Designing an antibody Fv against streptococcal ribosomal protein S16

The target, 30S ribosomal protein S16 from Streptococcus: MIKLKYLDSYKIERSLAFDNFDEFLLALSGCLTIPDNLKVVSLTYNGKEIPYDGVIGDLYRGMSGLDLAPYQD

The starting Fv, numbered sequentially along each chain: VH: EVQLVESGGGLVQPGGSLRLSCATSGYDDYILNIHWVRQAPGKGLEWVASIIVRNSKTNYNQRFKGRFTISLDKSKRTAYLQMNSLRAEDTAVYYCASERSGVFKYWGQGTLVTVSS VL: DIQMTQSPSSLSASVGDRVTITCRASQSIISYGYDVLHWYQQKPGKAPKVLISYADILESGVPSRFSGSGSGTDFTLTISSLQPEDFATYYCQHGKSPPTTFGQGTKVEIK

Structure prediction before any mutation:
């Protein structure tokens, strides 16, 4: 379970969930229909935080090479 | 800078076939989905087909009744549009465009396909 | 499928005029809380260029005289003071889901 939190254009925190990392990467590859400049608040995989400081538009680059072993207990 | 360059357009007789190419460059690890959009002379924009780069899933405008096939060669960073059983009404400029999150941000200059006897 | 209808099909205007173009979607185009409605400018012999994304977000490098508004199904592109370089054809497009579609276009001509 991946949970993504971000701030929308009104600075309201919004949350999305994905069943697995492949669905998450697919959404980030251009299928998520929100502006690219929205700030990411947090990202968790199976309840463990993935460090990320940036915007929605840069997530794919940051996540596509991530070693998932630390997050798959 | 993302760049798209179409090629392969030309004159073809009705019932013929043509393969268009869309060479893409300038995107570092930034995934963009590829679409073909056409414009008949003096007419508006018409969406033709799309391919999702990550999983190669395709979508088509059903008006073309399976005559057109989009594909992607990731190693060459090139998308293709195979057009079969061409008709006079398929005469148009064919653009490839990159799409992210529903927005067509980058377009090629287009390639002209003329279907005429 | 979602149809996009623009109005008017064409208009004549002078430099300095305020121009308004409307676009209606046949059903709601909201996804993830955003109207996935985009506006494009196309000049003769050129590919389209995106002006406004998500109904009201001005794209980088686009003059501030362009603005967008609306939500749900009804959208408007406004040019506050028309300039010589703004004579072009304008299209709306929804990006909610395939098949994506364009409005028929609005040609803005010199009066």
């Amino acid at each position: 379970m991946i949970k993504l939190k971000y701030l929308d254009s009104y600075k309201i925190e919004r949350s999305l969930a994905f069943d697995n990392f492949d669905e998450f990467l697919l959404a980030l590859s251009g299928c998520l229909t929100i502006p690219d400049n929205l700030k990411v608040v947090s990202l968790t995989y199976n309840g463990k935080e993935i460090p990320y400081d940036g915007v929605i538009g840069d997530l794919y680059r940051g996540m596509s090479g991530l070693d998932l072993a630390p997050y798959q207990d | 800078e993302v760049q798209l360059v179409e090629s392969g357009g030309g004159l073809v007789q009705p019932g013929g076939s043509l393969r268009l190419s869309c060479a893409t460059s300038g995107y570092d690890d930034y995934i963009l989905n590829i679409h073909w959009v056409r414009q008949a002379p003096g007419k508006g924009l018409e969406w033709v087909a799309s391919i999702i780069v990550r999983n190669s899933k395709t979508n088509y405008n059903q008006r073309f009744k399976g005559r057109f096939t989009i594909s992607l060669d990731k190693s060459k960073r090139t998308a293709y549009l195979q057009m079969n059983s061409l008709r006079a009404e398929d005469t148009a400029v064919y653009y490839c465009a990159s799409e992210r999150s529903g927005v067509f941000k980058y377009w090629g200059q287009g390639t002209l396909v003329t279907v005429s006897s | 499928d979602i149809q996009m209808t623009q109005s008017p099909s064409s208009l004549s205007a002078s430099v300095g005029d305020r121009v308004t173009i409307t676009c209606r979607a046949s059903q709601s185009i909201i996804s993830y809380g955003y109207d996935v409605l985009h506006w494009y400018q196309q000049k003769p012999g050129k590919a389209p260029k995106v002006l406004i994304s998500y109904a009201d977000i001005l794209e980088s490098g686009v003059p501030s005289r362009f603005s967008g508004s609306g939500s749900g199904t009804d959208f408007t592109l406004t040019i506050s003071s028309l300039q010589p370089e703004d004579f072009a054809t304008y299209y709306c497009q929804h990006g909610k889901s395939p098949p994506t579609t364009f409005g028929q276009g609005t040609k803005v001509e010199i009066k």

All structures and binding outcomes here are computer predictions, not measurements.

1. The first candidate is VH Asn33→Leu/Glu99→Asp/Ser101→Asp. All three original residues graze the target's Gly30, and VH Ser101 also brushes its Leu32 to Ile34 stretch and Asp36. (Residues without a VH or VL label are the target's.) Predicted binding is far weaker, so the starting Fv remains the working design. No reliable complex emerges, though repulsion between VH Asp101 and Asp36 is one possible cause.

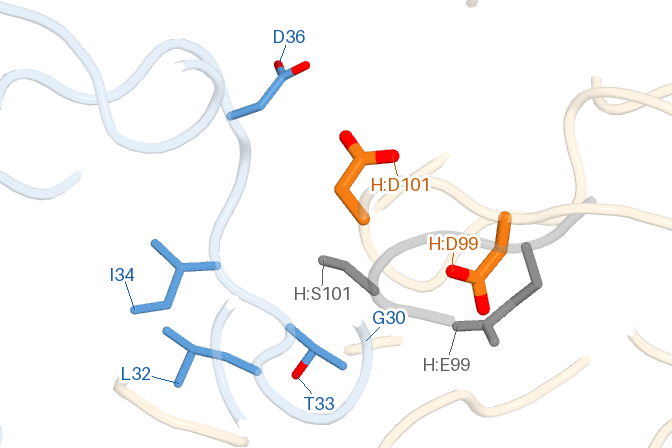
VH Ser101→Asp/Glu99→Asp near target Gly30, Thr33 and Asp36, with old side chains gray, new ones orange and target residues blue. The close-ups each come from a single predicted structure, whose polar contacts are dashed; the text counts only contacts that most of the models share.

2. VH Leu32→Arg/Lys105→Tyr changes two residues that have no consistent target contact. Predicted binding is stronger, and this becomes the working design. VH Arg32 hydrogen-bonds to the backbone of Leu28 and Gly57 and lies against Ser29 and Tyr60, while VH Tyr105 only skims Asp36. The arginine's reach and hydrogen-bond donors probably matter most, although the two mutations are not separated.

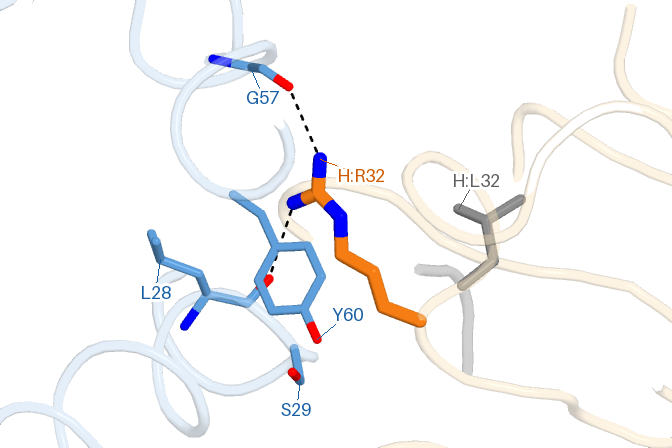
VH Leu32→Arg with target Leu28, Ser29, Gly57 and Tyr60.

3. Next comes VH Ser101→Thr/VL Tyr34→Trp. The serine hydrogen-bonds to Asp36, and the tyrosine bonds to Ser9 while resting on Ile34, Pro35 and Leu38. Predicted binding is essentially unchanged, and neither mutation is kept. VH Thr101 touches Asp36 without the hydrogen bond, and VL Trp34 trades Ser9 for contact with Asp8. Added packing may just offset the lost bonds.

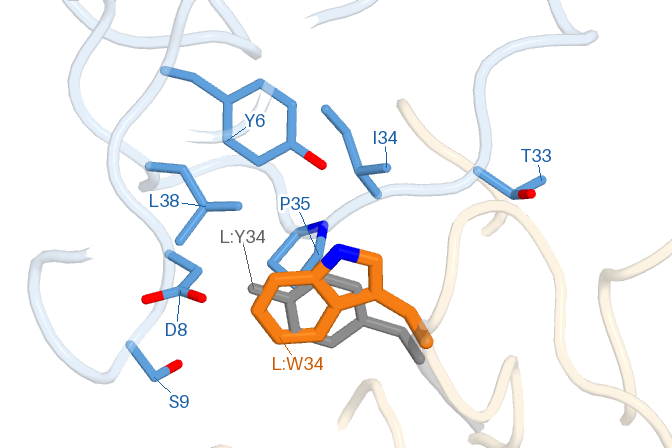
VL Tyr34→Trp with target Asp8, Ser9, Ile34, Pro35 and Leu38.

4. In VH Tyr27→Ser/Asp29→Leu, the tyrosine has no lasting target contact and the aspartate sits against Arg61. The candidate is dropped, as predicted binding is weaker. VH Leu29 touches both Tyr60 and Arg61, so the contacts offer little explanation. Losing a negative charge near Arg61, or an aromatic ring supporting CDR-H1, could be responsible.

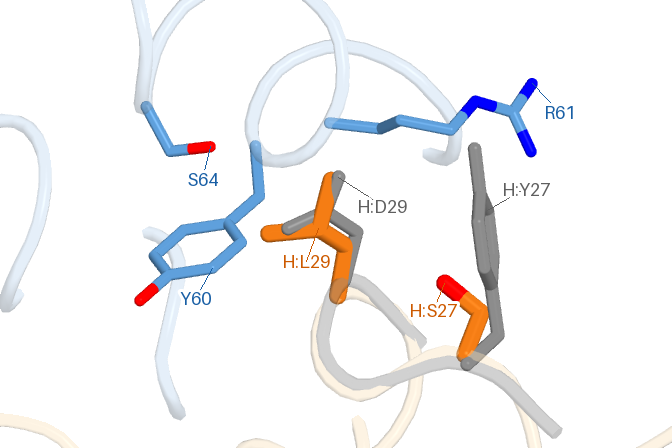
VH Asp29→Leu/Tyr27→Ser with target Tyr60, Arg61 and Ser64.

5. VH Asp29→Glu/Arg54→Tyr lengthens the acid beside Arg61 and replaces an arginine that forms a salt bridge with Asp22 and leans on Leu25 and Leu26. Predicted binding holds about level, so the working design stands. VH Glu29 still meets Arg61, and VH Tyr54 covers both leucines and hydrogen-bonds to Asp22. The salt bridge appears replaceable.

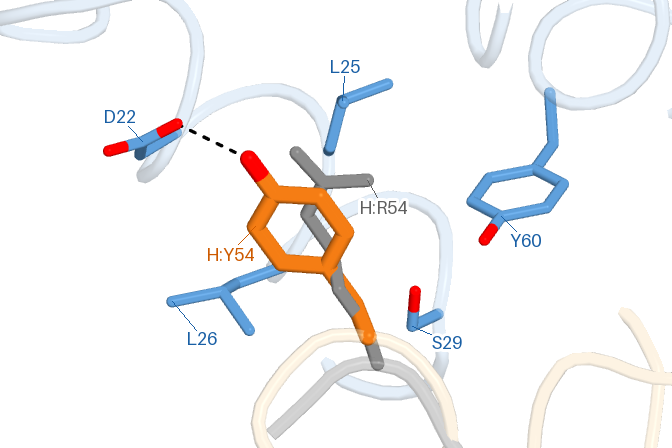
VH Arg54→Tyr with target Asp22, Leu25 and Leu26.

6. VH Arg54→Glu/Tyr105→Ala reverses the charge paired with Asp22 and removes the ring that skims Asp36. The result is much weaker predicted binding, and both are discarded. VH Glu54 still reaches Leu25 and Leu26 but loses the salt bridge, and VH Ala105 has no regular contact. An acid probably sits poorly between Asp22 and hydrophobic side chains, though the missing ring may contribute.

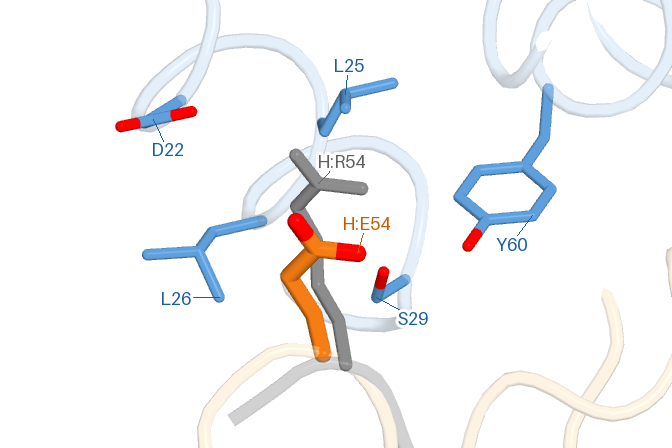
VH Arg54→Glu with target Asp22, Leu25 and Leu26.

7. With VH Arg32→Leu/VL Tyr32→Asn, out go the arginine bonded to the Leu28 and Gly57 backbone and a tyrosine covering Leu16, Leu32, Thr33 and Ile34. Predicted binding is far weaker, leaving the working design as it was. VH Leu32 keeps Ser29 and Tyr60 but cannot make the side-chain hydrogen bonds, a likely cost. VL Asn32 touches only Ile34, and its share of the loss is unclear.

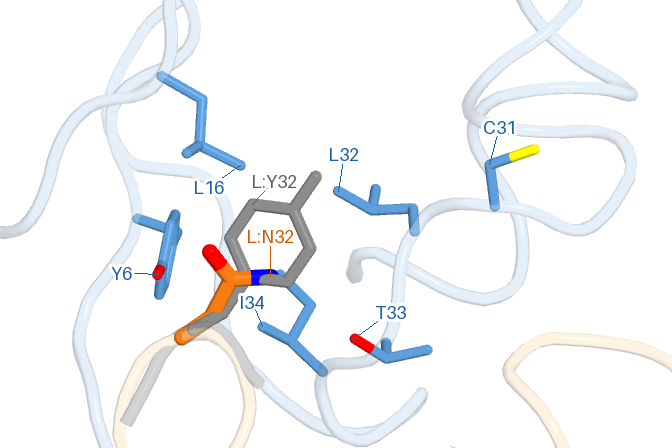
VL Tyr32→Asn with target Leu16, Leu32, Thr33 and Ile34.

8. VH Ser101→Val/VL Tyr54→Asp replaces the serine bonded to Asp36 and a tyrosine that lies along Thr33, Ile34 and Pro35, bonding to the Ile34 backbone. This pair is rejected on much weaker predicted binding. The complex cannot be placed with confidence. Plausibly, valine's lack of a hydroxyl and aspartate's lack of a ring both loosen the hold on this target loop.

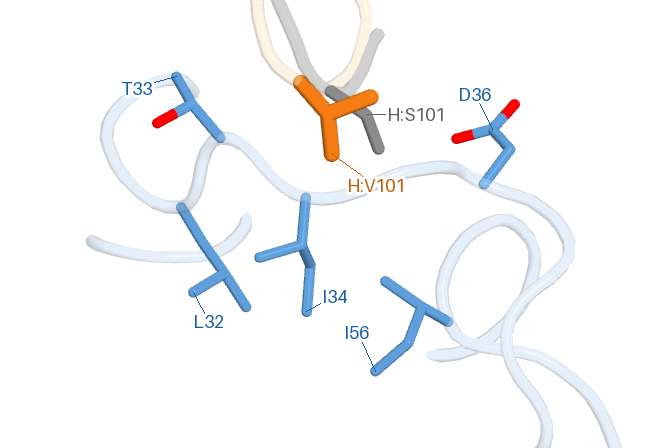
VH Ser101→Val laid onto the earlier design's pose, with target Thr33, Ile34 and Asp36.

9. VL Tyr32→Asn/Tyr34→Trp alters both CDR-L1 tyrosines, one spanning Leu16 and Leu32 to Ile34, the other touching Ser9, Ile34, Pro35 and Leu38. Predicted binding comes out stronger, making this the working design. VL Asn32 touches Leu16 and hydrogen-bonds to Thr33. VL Trp34 bonds to Tyr6 and spreads over Asp8, Arg14, Pro35 and Leu38, while VH Glu99 gains a bond to the Cys31 backbone. Neither mutation brought a gain with its earlier partner, so perhaps the smaller asparagine lets the tryptophan settle against the target's strands.

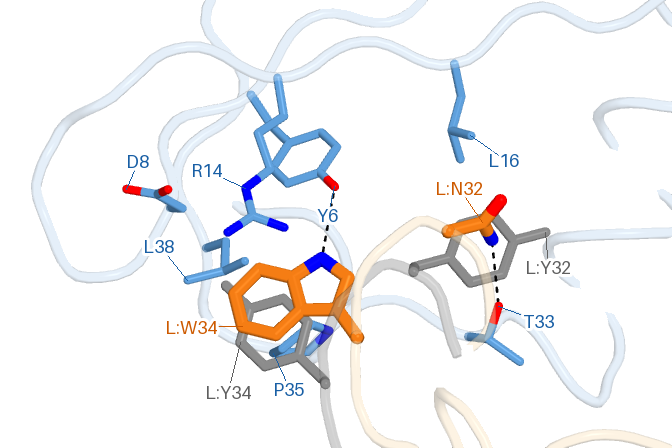
VL Tyr34→Trp/Tyr32→Asn with target Tyr6, Arg14, Leu16, Thr33 and Pro35.

10. Now take VH Tyr30→Asp/Arg54→Leu/Gly102→Ser. The tyrosine bonds to Arg61, the arginine now contacts Leu25, Leu26 and Tyr60, and the glycine brushes Cys31 and Leu32. Stronger predicted binding carries all three into the working design. VH Leu54 rests on the two target leucines, VH Ser102 makes a main-chain hydrogen bond with Leu32, and VH Asp30 only grazes Arg61. The hydrophobic match and backbone pairing are plausible gains, but neither is isolated.

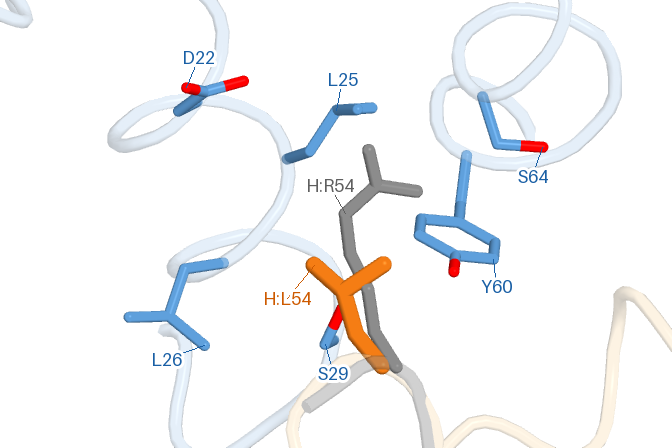
VH Arg54→Leu with target Leu25, Leu26 and Tyr60.

11. VH Arg32→Leu/Ser101→Thr/VL Trp34→Tyr changes the arginine bonded to Leu28 and Gly57, the serine bonded to Ile34 and Asp36, and the tryptophan on Tyr6 and Arg14. Predicted binding is weaker, so none is kept. VH Thr101 still bonds to Asp36, but VH Leu32 lacks the backbone bonds, and VL Tyr34 gives up Tyr6, Asp8 and Arg14 for Ser9 and Ile34. Those losses probably outweigh the replacement contacts.

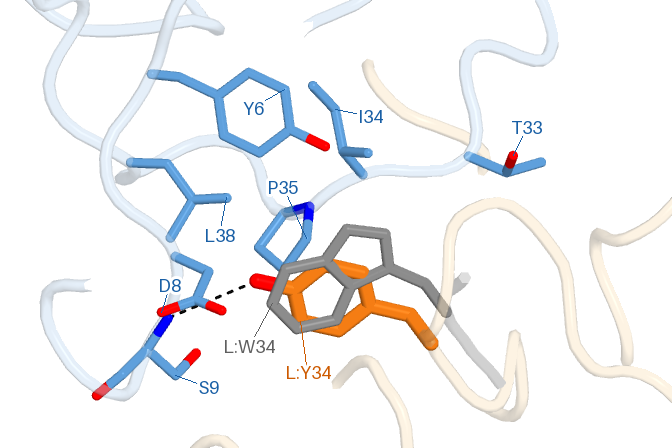
VL Trp34→Tyr with target Tyr6, Asp8, Ser9 and Pro35.

12. VH Arg32→Leu/Tyr105→Lys restores two starting residues, removing the bonds to Leu28 and Gly57 and a ring now resting on Asp36. Predicted binding turns far weaker, and the working design stays. VH Leu32 loses regular target contact. VH Lys105 forms a salt bridge with Asp36, but VH Ser101 and VH Ser102 lose their bonds to Asp36 and Leu32. The new charge pair evidently cannot make up for this.

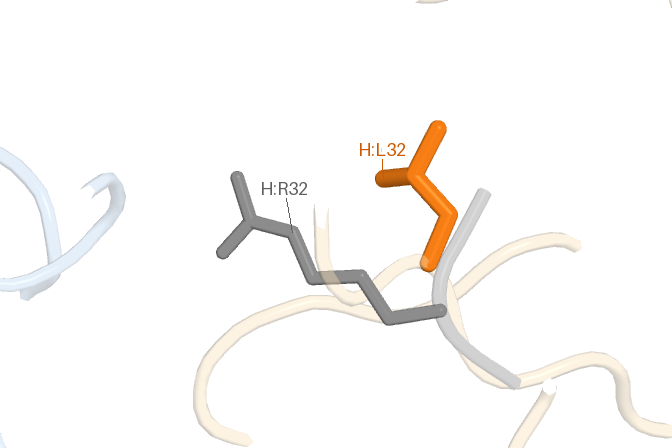
VH Arg32→Leu, with the old binder laid onto the new pose and no target residue close enough to draw.

13. In VH Asn55→Pro/VL Tyr54→Ile, the asparagine scarcely meets Leu26, whereas the tyrosine covers Thr33 to Pro35 and bonds to the backbone of Leu32 and Ile34. Much weaker predicted binding rules the pair out. VH Pro55 gains Leu25 and Leu26, but VL Ile54 keeps only Pro35. Losing the ring and hydroxyl is the likelier cause, although proline may also distort CDR-H2.

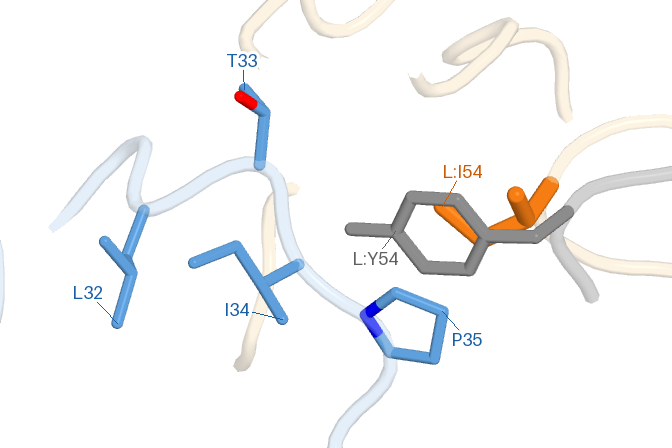
VL Tyr54→Ile with target Leu32, Thr33, Ile34 and Pro35.

14. VH Arg100→Leu/Ser101→Arg shifts a positive charge along CDR-H3. The original arginine pairs with Asp36 and Asp58 and bonds to the Gly57 backbone, while the serine bonds to Ile34 and Asp36. Predicted binding is far weaker, and the candidate is set aside. VH Leu100 hardly reaches the target. VH Arg101 pairs with Asp36 and extends to Leu28, Leu32 and Ile56, but VH Glu99 loses Gly30 and Cys31. The charge's position seems to matter, and the bulk may displace neighbors.

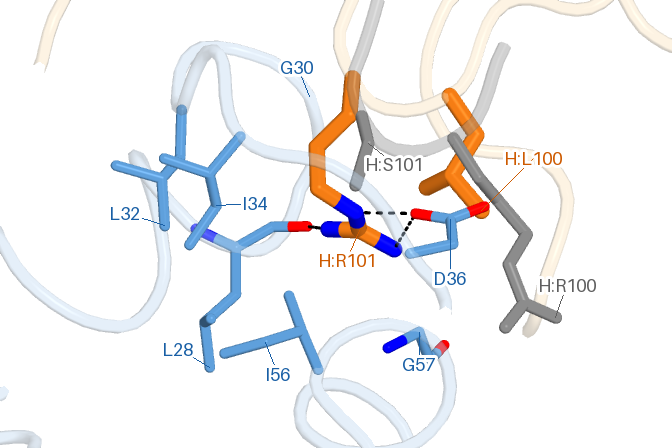
VH Ser101→Arg/Arg100→Leu with target Leu28, Leu32, Asp36 and Gly57.

15. VH Leu54→Met/VL Asn32→Phe replaces the leucine on Leu25 and Leu26 and the asparagine bonded to Thr33. Predicted binding is weaker, so the working design holds. VH Met54 adds Asp22, and VL Phe32 covers Leu16 and Leu32 to Ile34. However, the Thr33 bond disappears, as do CDR-H3's bonds to the Cys31 and Leu32 backbone, suggesting that the extra packing disturbs the polar fit.

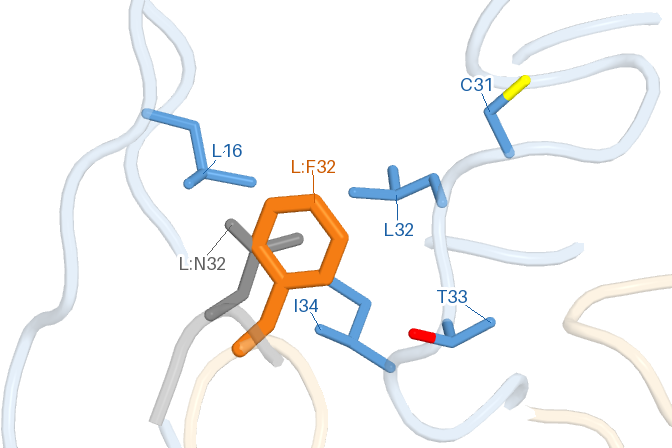
VL Asn32→Phe with target Leu16, Leu32, Thr33 and Ile34.

16. VH Leu54→Val/VL Trp34→Asp shrinks the residue on Leu25 and Leu26 and the one stretching from Tyr6 to Leu38. Neither is retained, since predicted binding is much weaker. VH Val54 makes only glancing contacts, and VL Asp34 touches just Pro35. Both look too short, and the aspartate may also be repelled by Asp8.

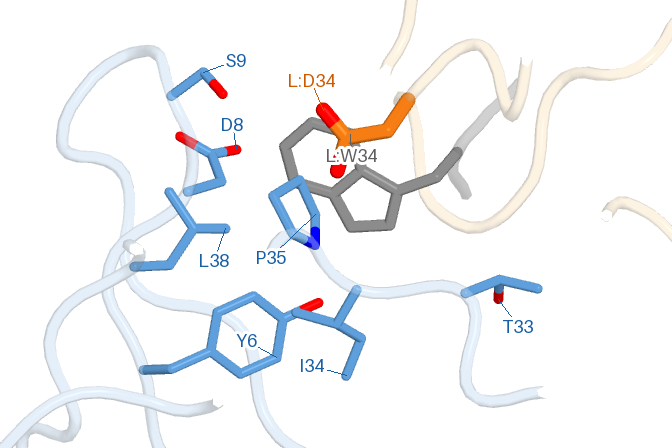
VL Trp34→Asp with target Tyr6, Asp8, Pro35 and Leu38.

17. VH Ser101→Tyr/VL Tyr54→Arg replaces the serine bonded to Ile34 and Asp36 and the tyrosine lying along Leu32 to Pro35. Predicted binding is far weaker, and the working design is unchanged. With no dependable structure, crowding at VH 101 and loss of the VL 54 ring are only guesses.

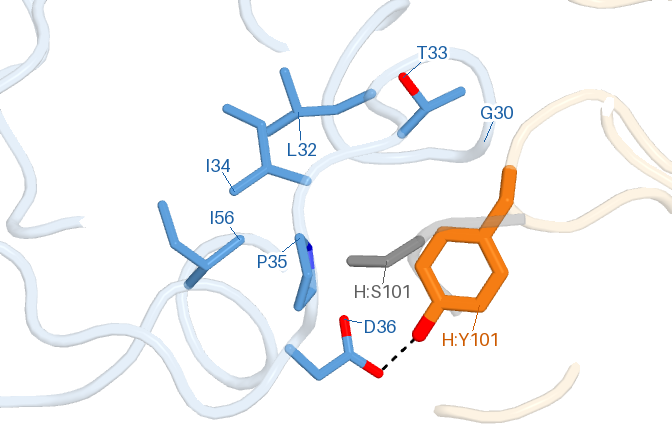
VH Ser101→Tyr with target Leu32, Ile34, Pro35 and Asp36.

The best design is candidate 10, carrying VH Tyr30→Asp/Leu32→Arg/Arg54→Leu/Gly102→Ser/Lys105→Tyr and VL Tyr32→Asn/Tyr34→Trp. Its modelled interface is confident, and its predicted binding is far stronger than the starting Fv's.

Its sequence: VH: EVQLVESGGGLVQPGGSLRLSCATSGYDDDIRNIHWVRQAPGKGLEWVASIIVLNSKTNYNQRFKGRFTISLDKSKRTAYLQMNSLRAEDTAVYYCASERSSVFYYWGQGTLVTVSS VL: DIQMTQSPSSLSASVGDRVTITCRASQSIISNGWDVLHWYQQKPGKAPKVLISYADILESGVPSRFSGSGSGTDFTLTISSLQPEDFATYYCQHGKSPPTTFGQGTKVEIK

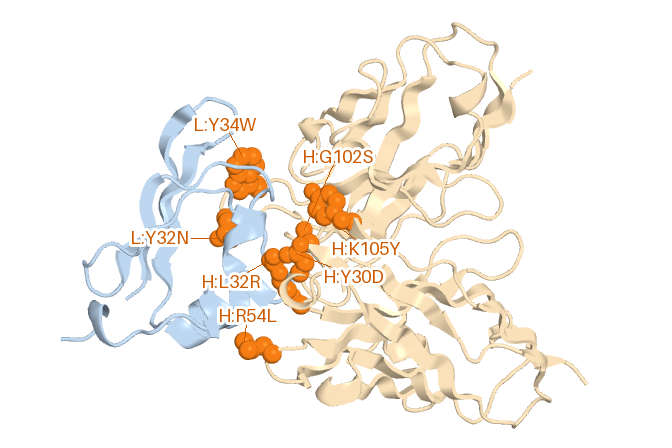
The final complex, target pale blue and binder pale orange, with side chains that differ from the start as orange spheres.

The predictions favor a binder that grips the target's Gly30 to Asp36 loop, largely through hydrogen bonds. That calls for tyrosine's ring and hydroxyl at VL 54, a small hydroxyl residue at VH 101, and backbone contacts from VH Glu99 and VH Ser102, with VH Tyr105 beside Asp36. Arginine suits VH 32, where it reaches the Leu28 and Gly57 backbone, and VH 100, between Asp36 and Asp58. At the edges, leucine at VH 54 matches Leu25 and Leu26, and tryptophan at VL 34, paired with asparagine at VL 32, covers Tyr6, Arg14 and Pro35.

The predictions disfavor acids at VH 54, VH 101, VL 34 and VL 54, bulk at VH 101, and losing VL Tyr54 or either key arginine. Because every candidate combines mutations, these preferences for individual positions remain inferences.